# Designing a minibinder against a Massilia DUF2917 protein

An exposed β-strand poses a particular chemical problem: its backbone groups need hydrogen-bond partners, while the side chains around it need neighbours of the right shape and charge. On this DUF2917 domain-containing protein from an unclassified Massilia, such a strand lies beside a short helix and several loops, in a mix of greasy and charged surface.

The target sequence, which may be one domain of the protein: MEWRTHPALAGKLHPNHPDDIQVIIHDGGRRITSLHPELAWVTISGVEGDIFTGRVIISPTQLVTVRINQSIRFIATGTGHPLMVSEKYIKERGSWHIHGCSKCGFAELFDAPSDLVKVIFPAMPADAVLDTFTSFCPLCDGVQAIESRQAPERH

The starting binder, 63 residues long: GPVILSARWRDPNKPEAPGRTYYPVAIIDEETNEILERFYYYEEDGEITLLAISEDGEEIPLN

This is the structural model for those sequences.
Amino acid sequence: MEWRTHPALAGKLHPNHPDDIQVIIHDGGRRITSLHPELAWVTISGVEGDIFTGRVIISPTQLVTVRINQSIRFIATGTGHPLMVSEKYIKERGSWHIHGCSKCGFAELFDAPSDLVKVIFPAMPADAVLDTFTSFCPLCDGVQAIESRQAPERH
Amino acid sequence: GPVILSARWRDPNKPEAPGRTYYPVAIIDEETNEILERFYYYEEDGEITLLAISEDGEEIPLN
């Protein structure tokens, strides 16, 4: 039950159901879907580092890829609600600095950076070395800057 | 209104221009989510060249 005392979830667990938390669930950001994100109650079942696993315990009202009883992965997002993340996003996010949205400060993405770049800039060569790009914030009208973490310069 | 999304990238597989940096731009209507315009440019020796890049990688001047 180590998630009950995890510092990343401090103050976010249900006061009477200490394994339950509200998580932002989604079918992707605005370049991927016209559907809006939802808050869902999730019963936590595991944690590895700062990545949590839980079971969705409500039926989404309009999302089509997330369903009641589905197991999801999620991460803390600072002062806001935790965010559902894909395995691809988990693998990619360490390669990027995701700057907080210019309007709301949200500093995560709903989509893997590689998928997002392909949708925004489809003519970019697949093997291009991408330094930075911008995208719409998934929560509001603001814009996020996303910068590559380049390897240290060799000597 | 229109919102500008952009990127900065290099193509290491173009030996004739190994130091060239490209700046793709997408102009998107924030309300309709429609792409209004896409173009690319690069800077080389202080000069800006506008172009489109075809799906086969060919640079097409926009002038």

Every structure here is a model, and every gain, loss or tie is calculated rather than measured. Each mutant is compared with the parent, meaning the best design so far. Replacements are always in the binder; Arg30, Arg31 and all residues numbered above 63 belong to the target.

At the start, the binder's first strand pairs with the target's strand through backbone hydrogen bonds from Ser6, Arg8 and Arg10.

## The first strand and its neighbours

What does P12R do in the loop just after the first strand? Predicted binding is much stronger. Pro12 rested against the target's Ala128 and Val129, whereas arginine reaches Asp127 and forms a salt bridge. Pairing with that exposed negative charge is the likely benefit, though Trp9 also gains contact with Phe121 and Ala123. This mutant becomes the parent.

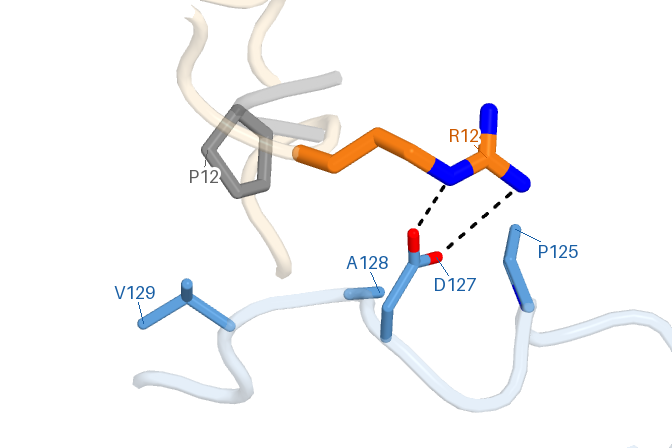
P12R near the target's Asp127, Ala128 and Val129, with the old side chain gray, the new one orange and target residues blue. In every panel, a dashed line is a polar contact in that particular model; the text counts only contacts that most of the models share.

How does A7F fare in the middle of the first strand? It makes predicted binding much weaker, and the mutant has no reliable placement on the target. Ala7 sits against Phe121 and Phe133, where there is probably too little room for another ring.

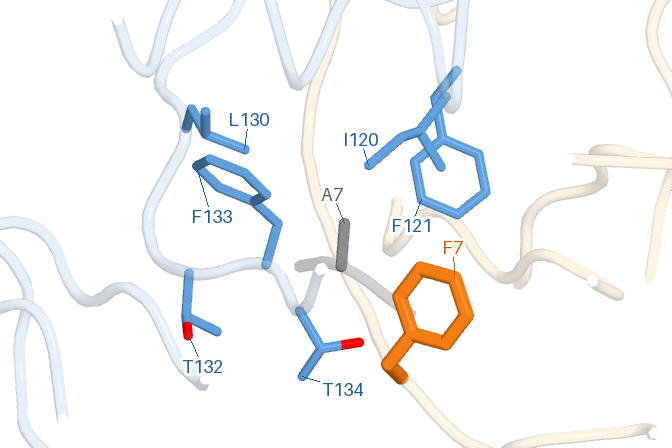
A7F laid onto the parent's pose, near the target's Phe121, Leu130 and Phe133.

What follows from V3T/R10K/I35M/R38F, spread across the binder? Predicted binding comes out far weaker. Thr3 still touches Phe136, but Lys10 keeps only its backbone bond to Val129, losing the salt bridge to Asp131. Met35 merely grazes Arg31, which Ile35 lay against. Phe38 meets Phe121 but cannot make arginine's hydrogen bond to the Ile120 backbone. The cost cannot be assigned to any one replacement.

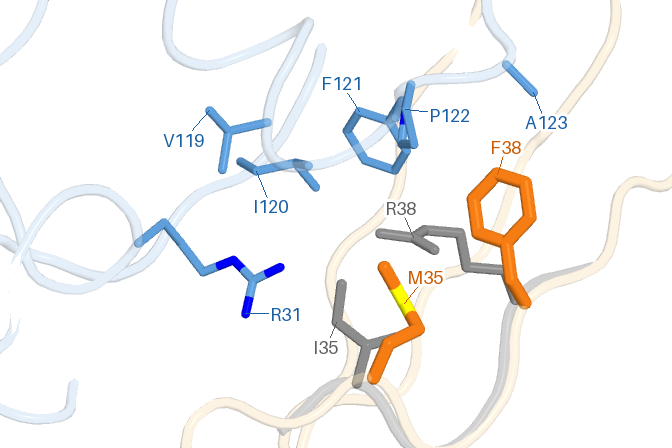
R38F and I35M near the target's Arg31, Ile120, Phe121 and Pro122.

And L5I/R38Y/Y40M/I53M, which alters three strands? Much weaker binding is predicted, with no dependable model of the complex. In the parent, Leu5 nestles among Ile120, Thr134, Ser135 and Val143, Arg38 bonds to the Ile120 backbone, and Ile53 touches Ala123, while Tyr40 is peripheral. This mutant alone cannot show which replacement matters.

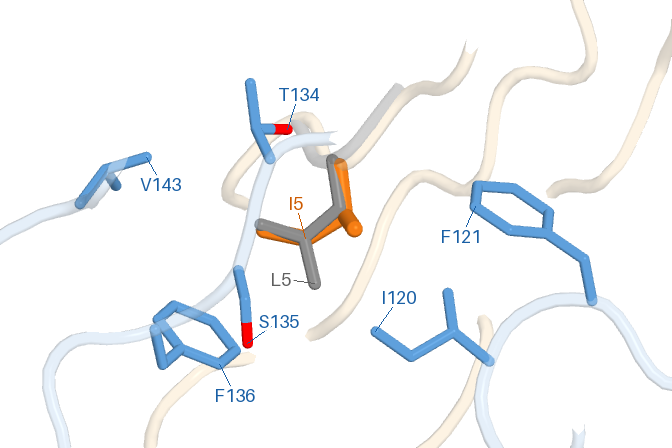
L5I near the target's Ile120, Thr134, Phe136 and Val143.

What does L5I do by itself? Predicted binding is again far weaker. Ile5 loses leucine's packing and only brushes Phe121 and Thr134. Isoleucine is equally greasy but branches closer to the backbone, so shape is the probable cause. This replacement could account for the previous result on its own.

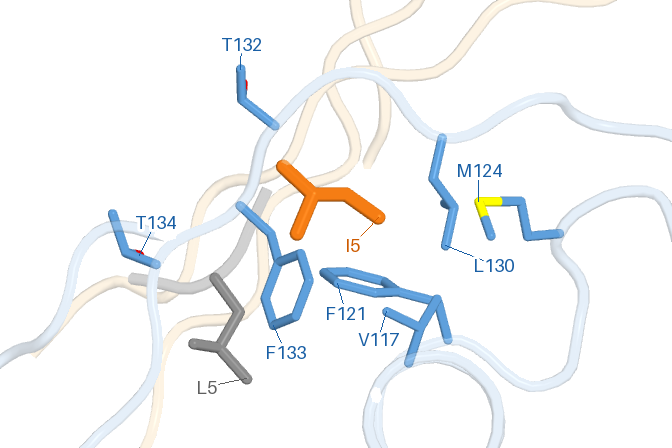
L5I with the old binder laid onto the new pose, near the target's Phe121, Phe133 and Thr134.

How does the binder respond to I4S/R8W/N33Y/R38I? Its predicted binding becomes much weaker, and no trustworthy pose emerges. Ile4 hardly touched the target, but the others give up polar side chains: Arg8 paired with Asp131, Asn33 bonded to Arg30 and Arg31, and Arg38 to the Ile120 backbone. Their separate costs are unknown.

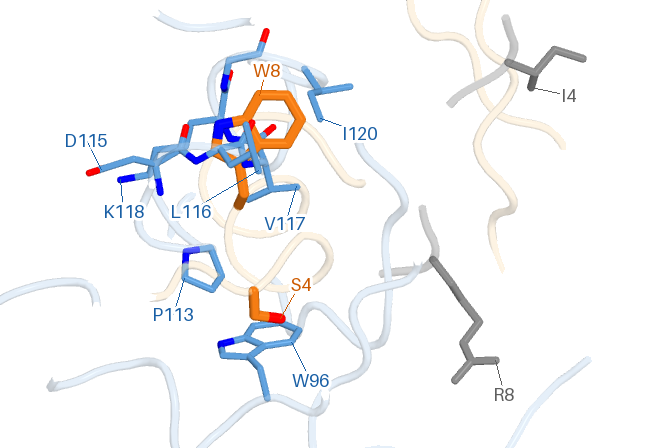
R8W and I4S laid onto the parent's pose, with target residues including Trp96, Leu116 and Ile120.

What about a polar ring in the first strand, L5H? The prediction is weaker binding, though the drop is smaller than with isoleucine. His5 hydrogen-bonds to Thr134 and lies against Ser135, Phe136 and Val143, but loses Ile120. Both replacements at this position lose that contact, suggesting that leucine's nonpolar reach toward the helix matters.

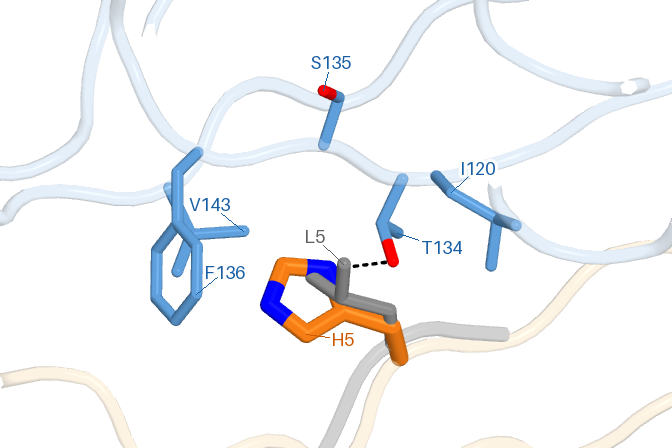
L5H among the target's Ile120, Thr134, Phe136 and Val143.

Where does W9F/D11R/N33Y/R38H lead? It gives stronger predicted binding. Phe9 keeps tryptophan's contacts with Met124, Pro125, Ala128 and Leu130, while releasing Phe121 and Ala123. Asp11 had no steady partner, but Arg11 forms a salt bridge with Asp127, and Arg12 now bonds to that residue's backbone. Tyr33 retains hydrogen bonds to Arg30 and Arg31 and adds packing on Phe136. His38 gives up the bond to Ile120 and only skims the surface.

Reversing the charge beside Asp127 is an attractive explanation, but no replacement is isolated. All four are carried into the new parent.

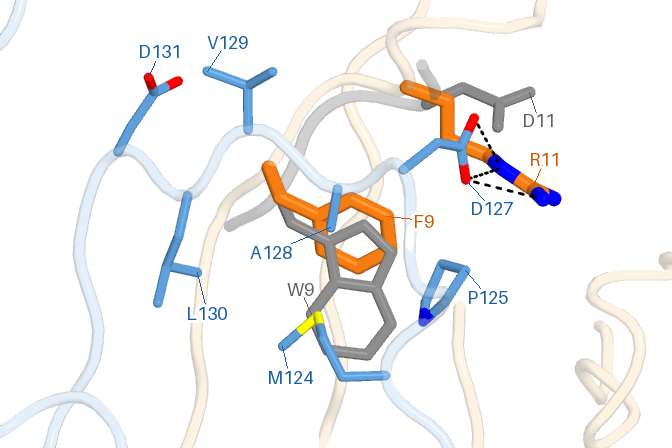
W9F and D11R near the target's Met124, Pro125, Asp127 and Leu130.

What is the effect of R8L/F9N/R11E/V25F? Predicted binding turns far weaker, and the binder cannot be placed with confidence. The mutant removes the arginines paired with Asp131 and Asp127, puts an acid near Asp127, and swaps the ring on the Met124 and Leu130 patch for a small polar group. Any of these could hurt, as could enlarging Val25, which only grazed Phe121.

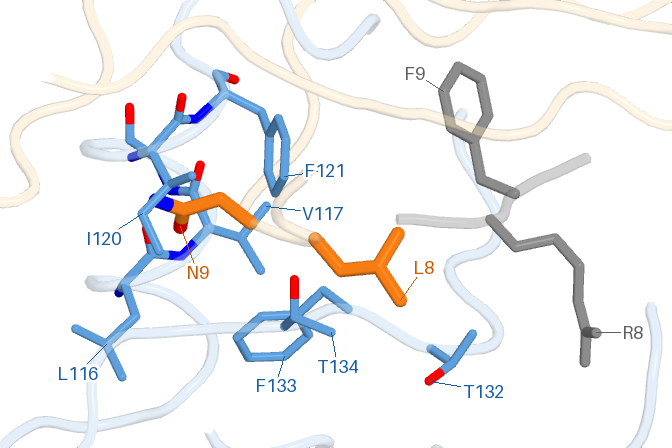
R8L and F9N laid onto the parent's pose, with target residues including Phe121, Thr132 and Phe133.

## Around the target's Phe121–Pro125 loop

What happens with P24Y in the binder's second strand? Predicted binding is stronger. Pro24 touched only Phe121, while tyrosine also covers Ala123 and Met124 and hydrogen-bonds to the Ala123 backbone. A ring with a polar tip seems well suited to a greasy loop with exposed backbone groups. This mutant is now the parent.

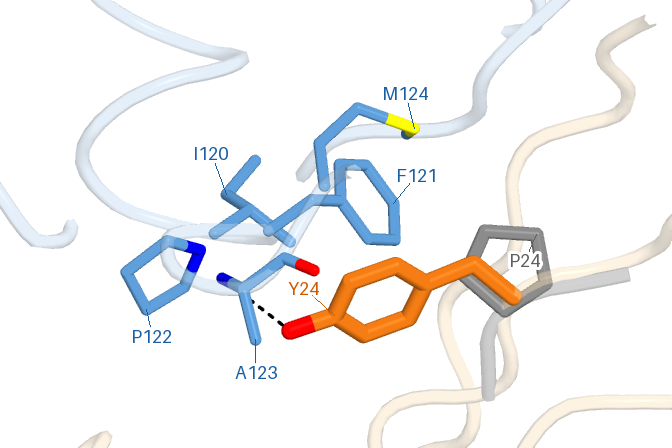
P24Y beside the target's Phe121, Ala123 and Met124.

How does I53F turn out in the fourth strand? The models give much weaker binding. Phenylalanine touches Pro125 just as isoleucine did, but Tyr24 loses its bond to Ala123 and Leu5 loses Ile120, despite some new contacts elsewhere. The larger ring may nudge the binder out of position, though its own contacts do not explain so large a drop.

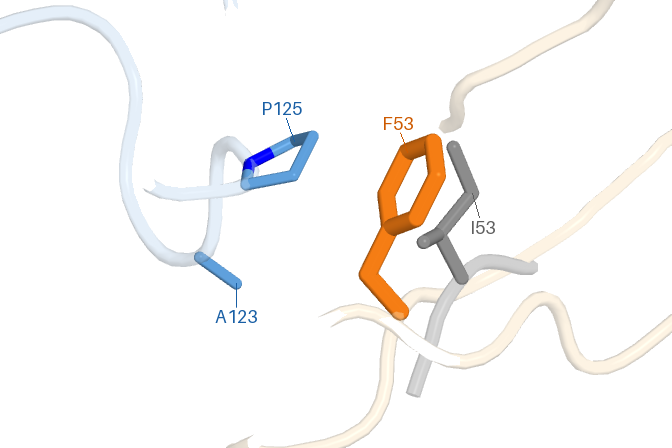
I53F near the target's Ala123 and Pro125.

What comes of A7K, back in the first strand? Predicted binding is far weaker. Lysine keeps Phe121 and Phe133, reaches Met124 and Leu130, and bonds to the Ala123 backbone. Meanwhile Tyr24 loses its own bond there, and Phe9 loses Met124. The added contacts probably come at the price of crowding neighbours and burying a charge.

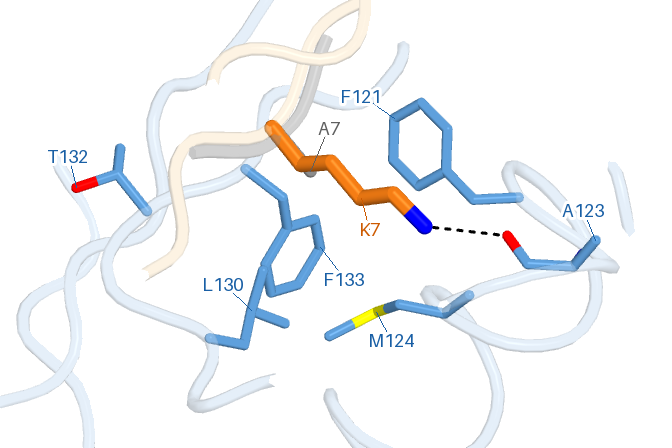
A7K among the target's Phe121, Ala123, Met124, Leu130 and Phe133.

## The rim of the interface

Does R12N alter the picture at the end of the first strand? Predicted binding is about the same. Asn12 keeps the backbone-to-backbone bond with Asp127 but sheds arginine's packing on Asp127 and Val129. With Arg11 now supplying the salt bridge, a charge at position 12 appears dispensable. The parent keeps arginine.

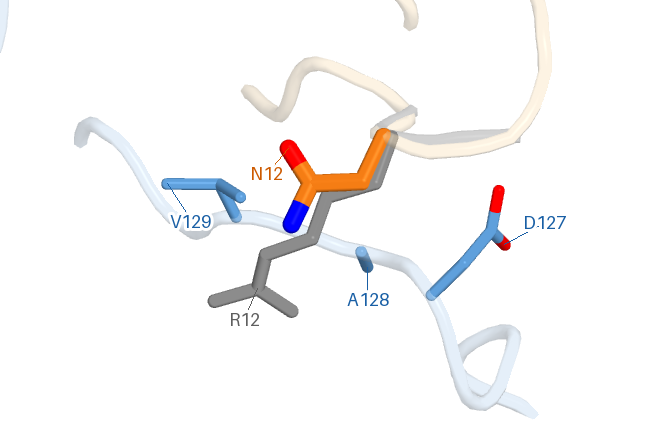
R12N beside the target's Asp127, Ala128 and Val129.

What does E34L bring to the loop after the second strand? It leaves predicted binding essentially unchanged. Glutamate and leucine both barely reach the target's Arg31, so their different chemistry presumably has little to act on. Glu34 stays.

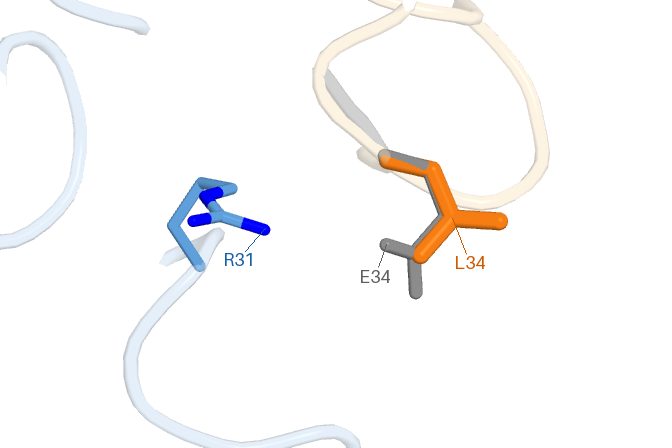
E34L near the target's Arg31.

How does the third strand take Y40T? Predicted binding holds roughly steady. Tyr40 hydrogen-bonded to the Ala123 backbone, and threonine makes no lasting contact with the target. That bond evidently adds little, perhaps because water can substitute at the rim. The parent is retained.

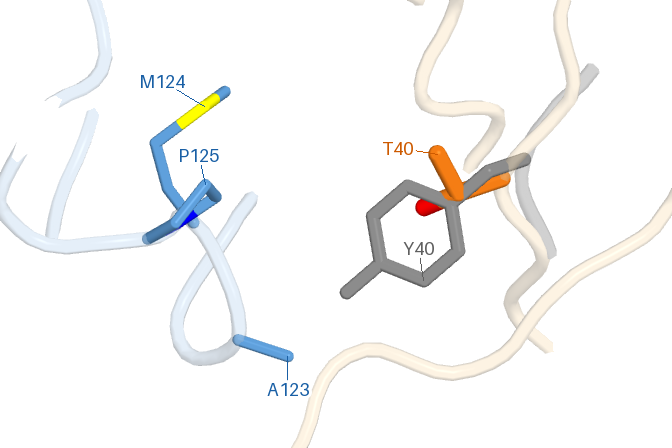
Y40T near the target's Ala123, Met124 and Pro125.

What is the result of R10V in the first strand? There is no real change in predicted binding. Valine loses the salt bridge to Asp131 but keeps the backbone bond to Val129 and the contact with Pro152, and adds packing on Val129. That packing may compensate, or Arg8 may be partner enough for Asp131. Arg10 remains in the parent.

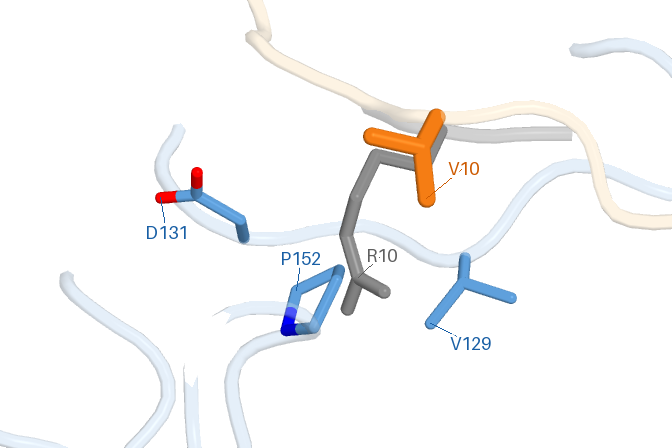
R10V among the target's Val129, Asp131 and Pro152.

## Across the first and second strands

What does Y24N do in the second strand? Weaker binding is predicted. Asparagine still touches Phe121 and Met124 but loses both the packing on Ala123 and the bond to its backbone. Proline lacked these too, which suggests that tyrosine's reach is what helps.

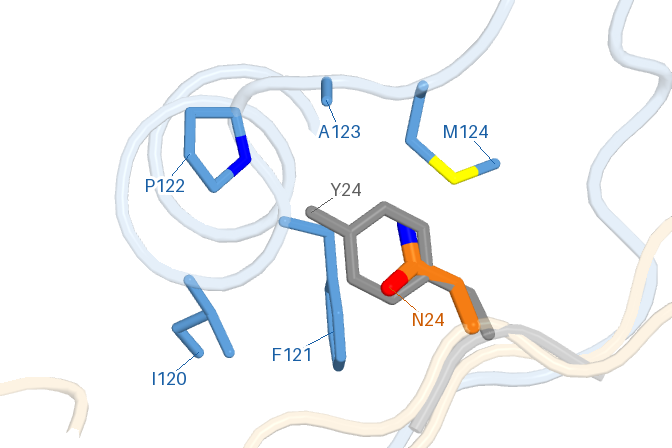
Y24N beside the target's Phe121, Ala123 and Met124.

And an acid in the first strand, A7E? Predicted binding is much weaker. Like lysine, glutamate extends beyond Phe121 and Phe133 to Met124 and Leu130, and here Tyr24 loses its hold on Ala123 and Met124. An aromatic, a basic and an acidic side chain all fare poorly at position 7, so size is the likeliest common cause.

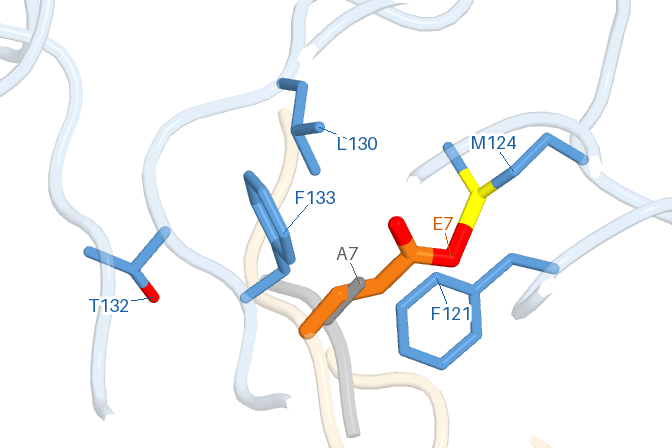
A7E among the target's Phe121, Met124, Leu130 and Phe133.

What happens when R11K/R12M/K14R/I28Q are made together? The mutant's predicted binding is far weaker. Lys11 touches Pro125 and Asp127 without forming the salt bridge, Met12 loses the backbone bonds to Asp127, and Arg14 stays as marginal as Lys14. Gln28 trades isoleucine's packing on Phe136 for hydrogen bonds to Arg31 and the Ile120 backbone. Tyr24 also loses its bond to Ala123. The loosened grip on Asp127 is a plausible cause, but these effects cannot be separated.

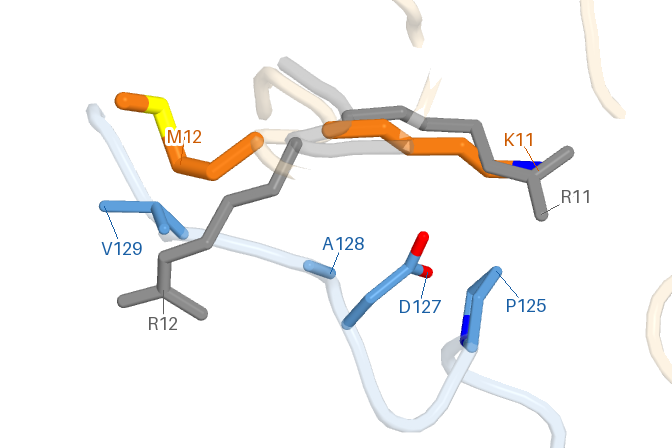
R12M and R11K near the target's Pro125, Asp127 and Val129.

## What this target wants from a binder

The best design carries W9F/D11R/P12R/P24Y/N33Y/R38H. Its modelled interface is a confident one, and its predicted binding is much stronger than that of the starting binder.

Its sequence: GPVILSARFRRRNKPEAPGRTYYYVAIIDEETYEILEHFYYYEEDGEITLLAISEDGEEIPLN

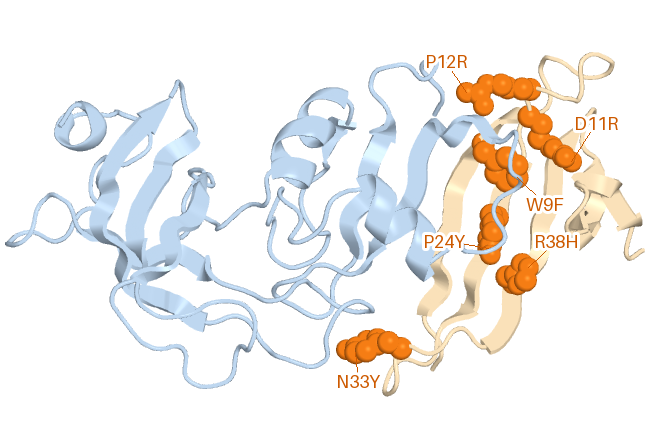
The final complex, with the target pale blue, the binder pale orange and side chains that differ from the start shown as orange spheres.

The predictions favor a binder strand paired with the target's backbone from Val129 to Thr134, carrying closely fitted nonpolar side chains. These are leucine at position 5, reaching Ile120 and Val143, and a small alanine at 7, against Phe121 and Phe133. Position 9 holds an aromatic ring over Met124 and Leu130 in every improved design.

Around that core, they favor tyrosine at 24 to cover the target's loop and bond to Ala123, and an arginine at 11 or 12 to pair with Asp127. Arg8 meets Asp131, and Ile28 and Tyr33 cover Phe136, although none of these three is tested alone. Positions 10, 34 and 40 tolerate the single replacements tried, as does 12 once Arg11 is present.

The models argue against larger side chains at 7, isoleucine or histidine at 5, a short side chain at 24 and phenylalanine at 53. Extra contacts are a poor bargain when they displace those that neighbouring residues already make.